Fitting a minibinder to an Achromobacter single-strand binding protein

The chemical problem at this site was how to cover a surface of mixed character. Strands and loops of the target, a single-strand binding family protein from Achromobacter, placed leucine, valine and methionine among amides and charged groups. A binder had to shield the greasy parts from water while leaving the polar ones with hydrogen-bond partners.

The target sequence was: MAMRSEMGGNVLTNPVLKTVKVKGEDRQICELRVMCADYKSDGNGGYVQDDVRTFPVQVTIWHEGTAKRVYEVVRVGASVTVVGTTYARPWVNEQSNQAEAGMCMDAERVTLGLQRVESVQYRAKAQPEAPKASDTAPAAI

The 67-residue starting binder was: DLNIDYKNMTLDEMKDYFLEEFGFSENDEDVRDFFAMLKSSNYSPLVVYRSFKEFFYAQKERRRRLQ

Here is the predicted structure of the unmutated complex.
């Protein structure tokens, strides 16, 4: 595990689902790119982007349940916080014939920021077979 | 690497350049979403340019995988 990090930014590409094999079984994962931004004071109570500390990250979600949620909800432009393992992935730039490294993250958690949300509609929960009343008595909460 | 003068380009000029350079339609849903996001952003010219590159190289790669 290279580094554990928490990064905030805006989504650059709409998420896509991708099928991979894990121990012989198909699993859906999600991929997207995030421009991880940092900001600095402009001196007037506002903020401007810090170009030196703003960089793109390739985000992969390996947990299938989370991957499907991200695919369904997250769109380009969304403000997100991603938490996970960050690593560099080497590749060869065919034009320069030079090895380069892209910043990647295996995300454990993706949190949607509200900055660009106009409204939220929650999904209806799946209805399991009748839950035990004593275990699910809402008045106890 | 693309050789363009991003500091002196409007968003519409950069859009037209990248659409032609990468062979995408402005009617592509992902393209429309991306441009809408940039129009509402506070990104500096440098980060706008980086965002264009990241988006279009990613979309080009996704297109190749579907062939």
């Amino acid at each position: 595990m290279a580094m554990r990090s928490e990064m905030g930014g805006n989504v650059l590409t709409n998420p896509v689902l991708k099928t991979v094999k894990v121990k012989g079984e198909d699993r859906q994962i999600c991929e997207l790119r995030v421009m991880c931004a940092d900001y600095k004071s402009d001196g007037n109570g506002g903020y401007v982007q810090d170009d030196v500390r703003t960089f793109p990250v390739q985000v992969t979600i390996w947990h299938e349940g989370t991957a499907k949620r991200v695919y369904e909800v997250v769109r380009v432009g969304a403000s997100v916080t991603v938490v996970g393992t960050t690593y560099a992935r080497p590749w060869v730039n065919e034009q320069s014939n030079q090895a380069e490294a892209g910043m990647c993250m295996d995300a454990e958690r993706v949190t949607l920021g509200l900055q660009r949300v106009e409204s939220v509609q929650y999904r209806a929960k799946a209805q399991p077979e009748a839950p035990k009343a004593s275990d699910t008595a809402p008045a106890a909460i | 690497d693309l050789n363009i003068d991003y500091k002196n380009m409007t968003l519409d000029e950069m859009k037209d350049y990248f659409l032609e350079e990468f062979g995408f339609s402005e009617n592509d849903e992902d393209v429309r979403d991306f441009f809408a996001m940039l129009k509402s952003s506070n990104y500096s010219p440098l980060v706008v340019y980086r965002s264009f590159k990241e988006f279009f190289y990613a979309q080009k790669e996704r297109r190749r995988r579907l062939q």

All structures and binding effects described here were computed, and none was measured in an experiment.

The starting binder engaged the target mainly through its second and third helices and the loop between them. Helix 2 lay against target N14, V76, G77 and R116, the loop reached target Q49 and D51, and helix 3 met a stretch including target L12, T13, R33 and M35. Each mutant was made from the best design so far and compared with it.

With F34A, computed binding went down sharply. Binder F34, in helix 2, had only grazed target L12 and V76, yet the alanine mutant could not be placed on the target with confidence. The ring may have mattered more for supporting the binder's own helices than its slight contact suggested.

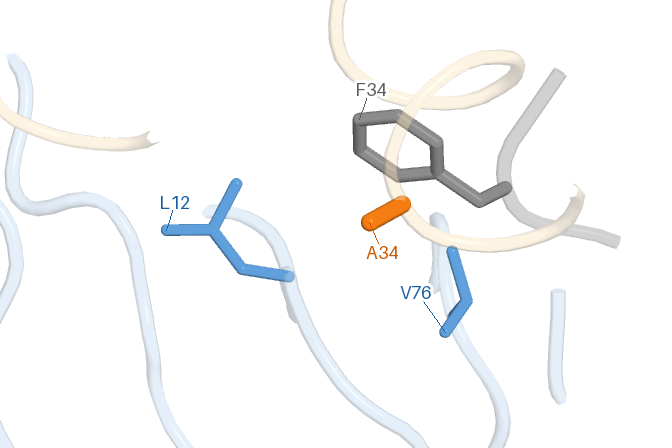
The F34A mutation near target L12 and V76, with the old side chain gray, the new one orange and target residues blue, as in all the close-ups. In every panel, a dashed line is a polar contact in that particular model; the text counts only contacts that most of the models share.

Y43S was predicted to be neutral. In the binder's loop, serine replaced the tyrosine's packing against target Q49 with a hydrogen bond to it. The pose shifted: among other changes, binder D30 gained a salt bridge to target R75, while binder V47 came away from target M35. Gains and losses apparently balanced, and the tyrosine was kept.

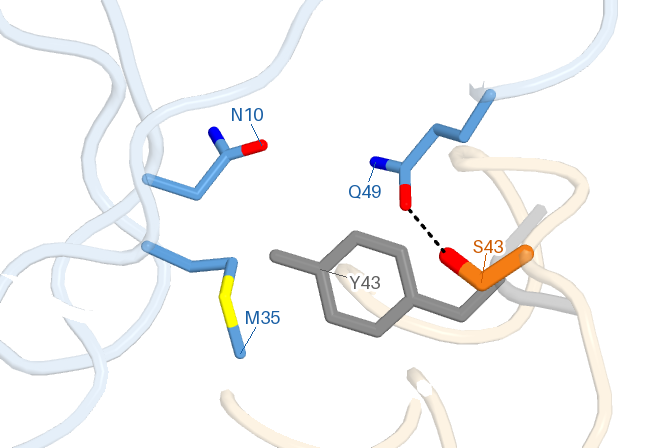
Y43S beside target N10, M35 and Q49.

S51T scored far below the starting design. Binder S51, in helix 3, made only glancing contact with target L12 and M35, and threonine left no reliable model of the complex. An extra methyl group is a small addition, but branching so near the backbone may have crowded this spot or strained the helix.

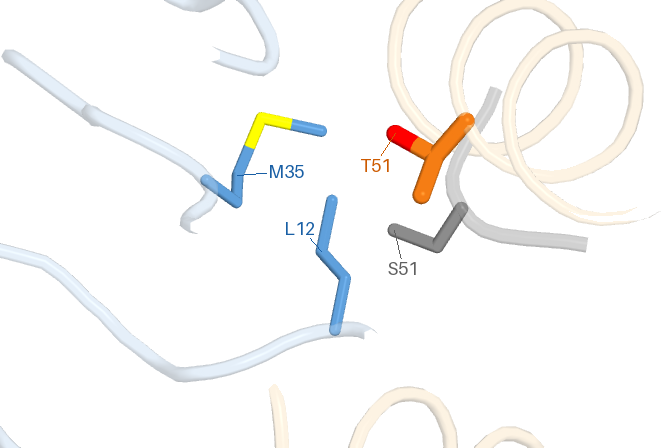
S51T beside target L12 and M35.

F55L was expected to be a much weaker binder. The phenylalanine in binder helix 3 had packed against target T13, whereas the leucine mutant had no convincing bound arrangement. Leucine is also hydrophobic, so the size or flat shape of the ring probably counted.

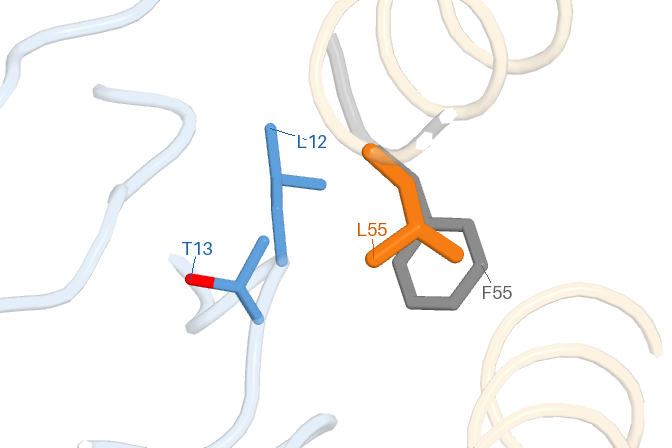
F55L laid onto the earlier design's pose, with target L12 and T13.

F34Y was predicted to be strongly deleterious. Adding a hydroxyl to the binder ring that skirted target L12 and V76 left the pose uncertain. Taken with the alanine result, this suggested a snug, nonpolar pocket that needed filling but had no room or partner for a polar tip.

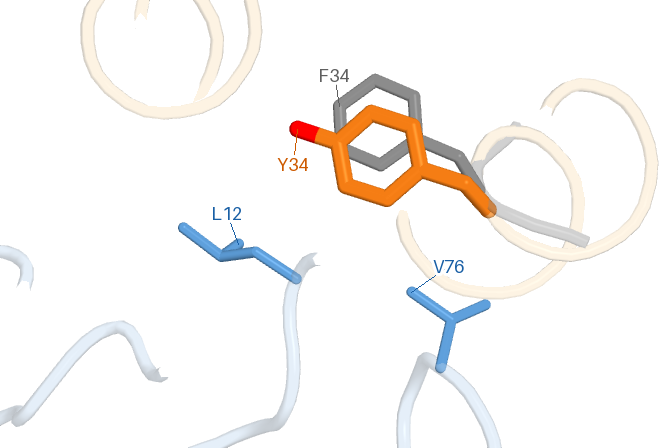
F34Y laid onto the earlier design's pose, with target L12 and V76.

Computed binding went down with F55I. The binder shifted, and isoleucine packed on target R33 instead of T13. Binder F34 and L38 gained packing on target L12, but binder E54 lost its own, and binder R62 lost its hydrogen bond to target T13. Neither aliphatic replacement had matched phenylalanine, consistent with the ring helping to seat helix 3.

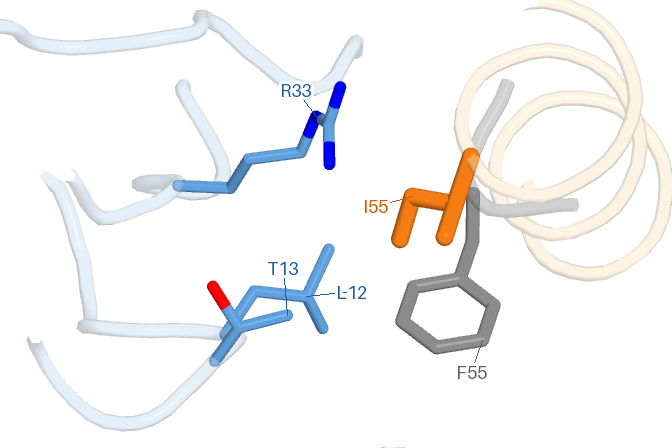
F55I with the old binder laid onto the new pose, showing target L12, T13 and R33.

M37Q scored far below the starting design. Binder M37 had reached from helix 2 to lie on target V76 and G77, and with glutamine no trustworthy pose emerged. The side chains are similar in length, so the likely cost was pressing a polar amide against a patch better suited to methionine's greasy thioether.

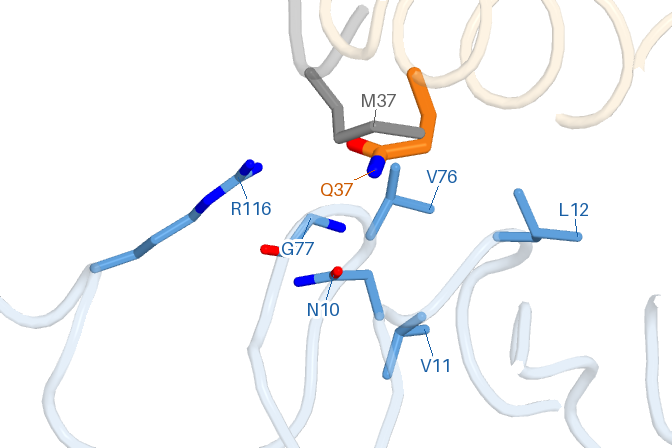
M37Q among target N10, V11, L12, V76, G77 and R116.

S40H was predicted to be beneficial. The serine in binder helix 2 had hydrogen-bonded to target R116, while histidine made no persistent contact with the target. Farther away, binder R65 gained packing on target K18. These contacts did not readily explain the improvement, but the mutant became the best design so far.

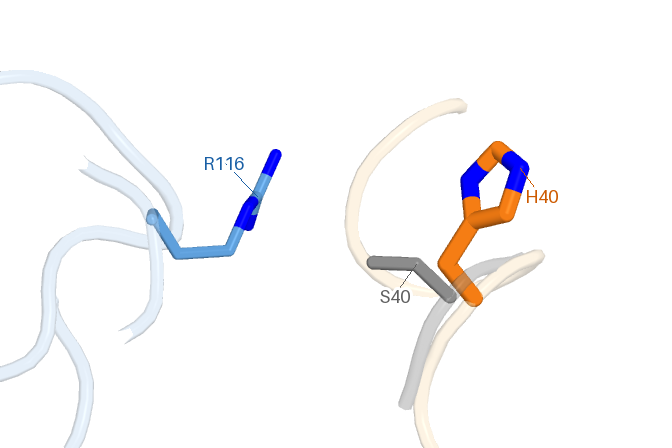
S40H beside target R116.

Computed binding went up with S41N. The serine in binder helix 2 had made no lasting contact, whereas asparagine hydrogen-bonded to target N10 and formed a backbone hydrogen bond with target Y39. Paired asparagines suit each other because each amide can both donate and accept, which plausibly accounted for the gain. Other contacts rearranged too: binder D30 formed a salt bridge with target R75, F34 settled on target V76, and M37 moved from there to target N10, while binder D33 and R62 lost hydrogen bonds. N41 was carried forward with H40.

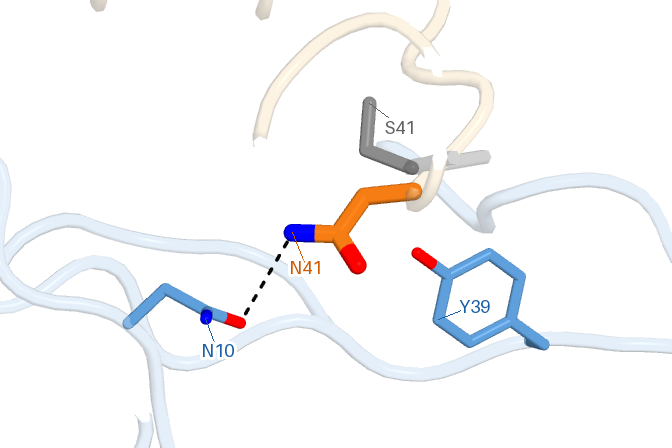
S41N with the old binder laid onto the new pose, showing target N10 and Y39.

S44N scored far below the best design so far. Serine in the binder's loop hydrogen-bonded to target Q49 and D51, with a backbone bond to Q49 as well. Asparagine kept all of these, so the contacts left the loss unexplained. Serine often caps the start of a helix, and a larger residue just before helix 3 may have altered that geometry.

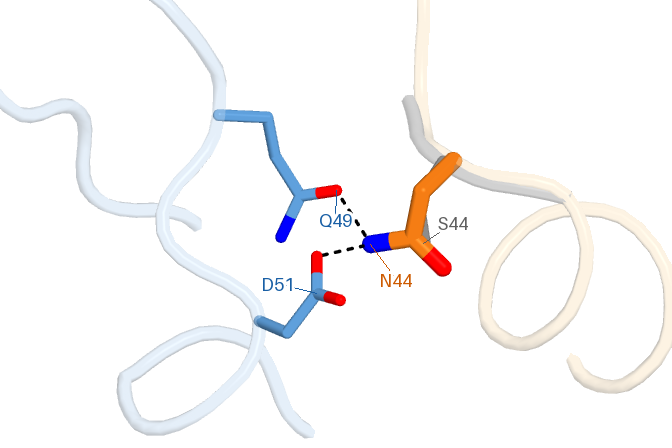
S44N beside target Q49 and D51.

E54G was expected to be a much weaker binder. From binder helix 3, glutamate had packed on target L12 and R33 and formed a salt bridge with R33. Glycine only brushed target T13, and new salt bridges from binder E29 and D33 to target R75 did not compensate. Lost packing, lost charge pairing and glycine's tendency to loosen helices could all have contributed.

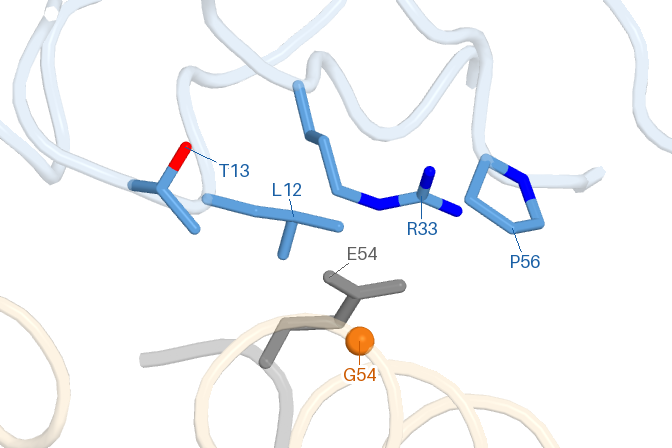
E54G with target L12, T13, R33 and P56.

A36P sent computed binding steeply down. Binder A36 had been only marginally in touch with target R116, but the proline mutant had no well-defined pose. Proline lacks the backbone NH that a helix needs, so it probably distorted helix 2 right beside binder M37.

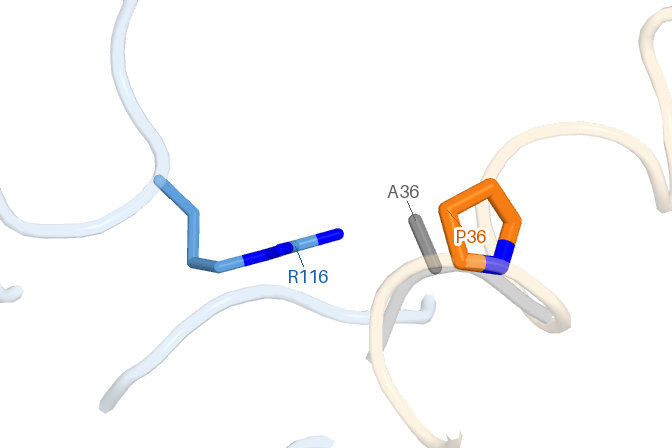
A36P laid onto the earlier design's pose, with target R116.

N41F was predicted to be strongly deleterious. Phenylalanine packed on target N10 and R116, but the asparagine's hydrogen bonds to target N10 and Y39 disappeared. Binder Y43 picked up a hydrogen bond to target N10 and left target A37. A bulky nonpolar ring seemed a poor exchange for an amide among these polar neighbors.

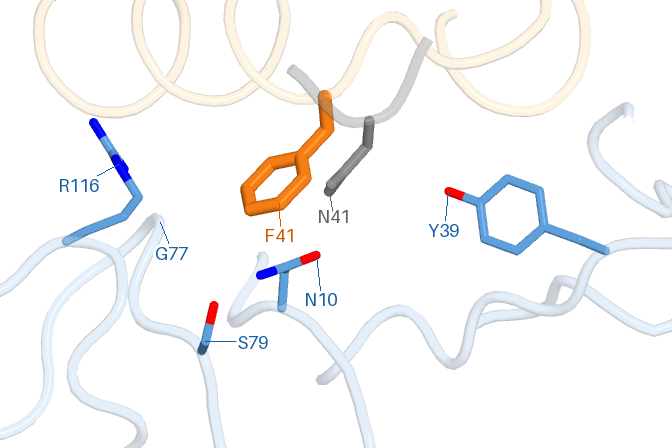
N41F with target N10, Y39, G77, S79 and R116.

A58R scored below the best design so far. In binder helix 3, both alanine and arginine packed on target T13, so the contacts offered no clear cause. The long, charged side chain found no new partner and may simply have been awkward to accommodate.

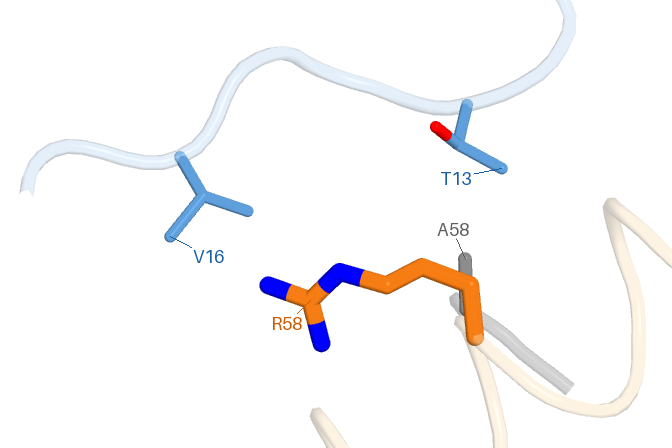
A58R beside target T13 and V16.

Y43W was expected to be a stronger binder. By this stage the binder's loop tyrosine lay on target M35 and A37. Tryptophan kept that packing, extended it to target N10 and Q49, and hydrogen-bonded to target Y39, although binder N41 lost its backbone bond to Y39. The indole, a broad face with a hydrogen-bond donor on its edge, appeared well matched to this mixed patch. Serine's earlier neutrality suggested that a ring was dispensable here, even though a larger one could add something. W43 joined H40 and N41 in the best design so far.

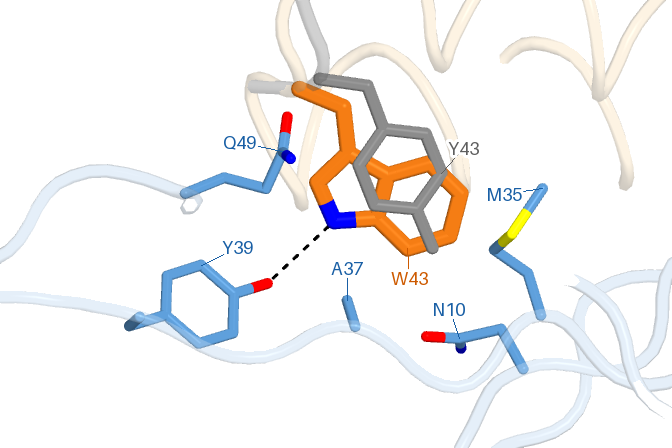
Y43W among target N10, M35, A37, Y39 and Q49.

D1A left computed binding essentially unchanged. At the binder's N-terminus, aspartate and alanine alike only skimmed target Q95, so the charge apparently contributed little. The mutation was not retained.

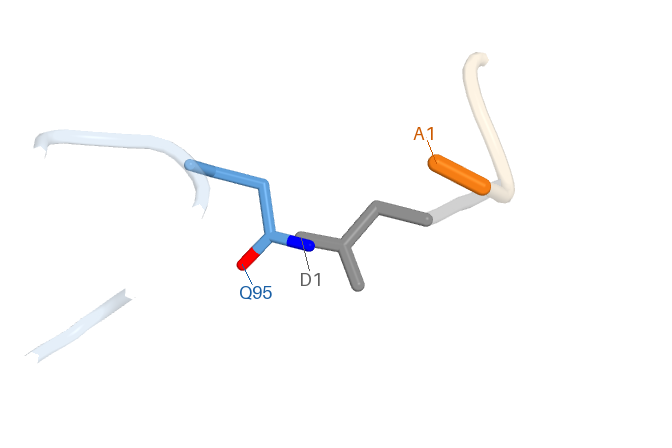
D1A beside target Q95.

With N41L, computed binding went down. Leucine packed on target N10 where asparagine had hydrogen-bonded to it, and binder D30 lost its packing on target V76. Leucine is close to asparagine in shape, making this a cleaner test than phenylalanine, and it pointed to the amide's polarity as the useful feature.

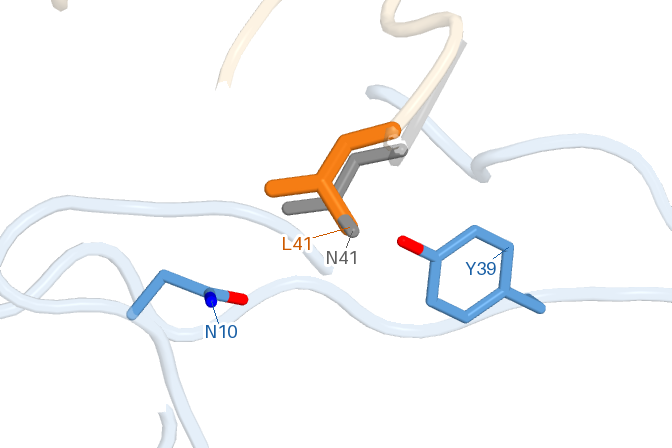
N41L beside target N10 and Y39.

A58Q was predicted to be deleterious. Glutamine kept the packing on target T13 and added both packing and a hydrogen bond to the backbone at target N14, which binder Q59 and R62 also came to contact. The richer contacts did not account for the decline. As with arginine, a longer side chain may have cost more to fit than it returned.

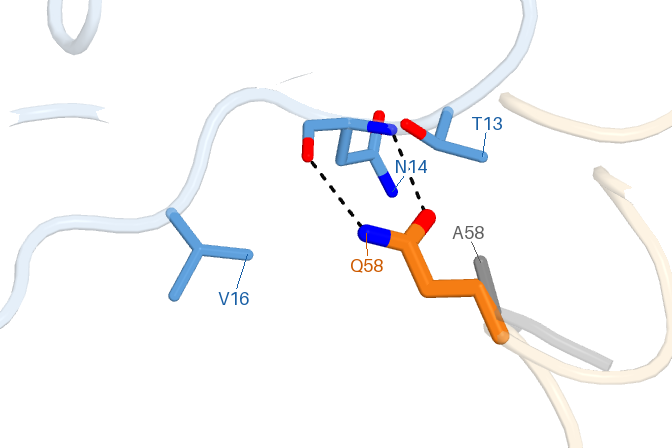
A58Q with target T13, N14 and V16.

A36S scored about level with the best design so far. Like alanine, serine in binder helix 2 hardly reached target R116. This supported the idea that proline's penalty had come from the backbone, and alanine stayed.

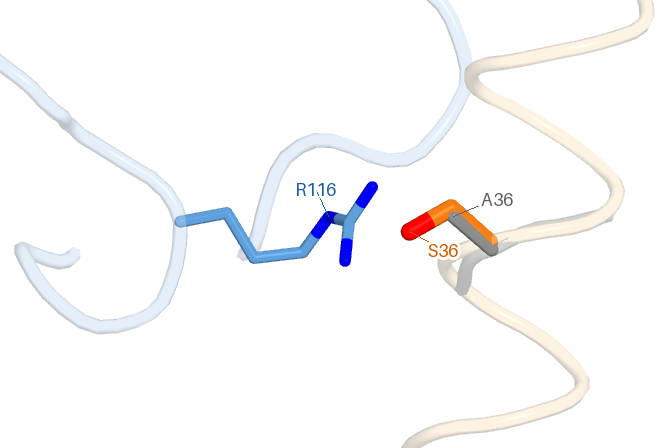
A36S beside target R116.

The best design overall carried S40H, S41N and Y43W. It scored far above the starting binder, and its interface was predicted with confidence.

Its sequence was: DLNIDYKNMTLDEMKDYFLEEFGFSENDEDVRDFFAMLKHNNWSPLVVYRSFKEFFYAQKERRRRLQ

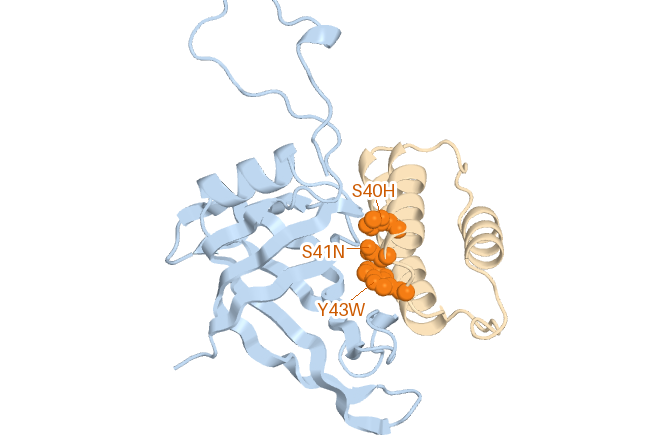
The whole final complex, with the target pale blue, the binder pale orange and the side chains that differ from the start as orange spheres.

For this target, the predictions favored nonpolar packing supported by well-placed polar groups. On the binder, that meant phenylalanines at 34 and 55, both finally against target V76, and methionine at 37 over target N10 and G77. It also meant asparagine at 41 to pair with target N10, tryptophan at 43 to spread over target M35 and A37 and bond to Y39, serine at 44 for target Q49 and D51, and glutamate at 54 for target R33. Histidine was preferred to serine at 40, for unclear reasons. Binder D30, L46 and V47 also contacted the target but were never varied.

The predictions argued against enlarging binder S44, S51 or A58, making F34 or M37 more polar, removing either phenylalanine ring, putting a hydrophobic residue at 41, or introducing proline at 36 or glycine at 54. The mild changes at binder positions 1 and 36 were tolerated. Elsewhere, a close fit with matching chemistry appeared to do more for predicted binding than simply adding contacts.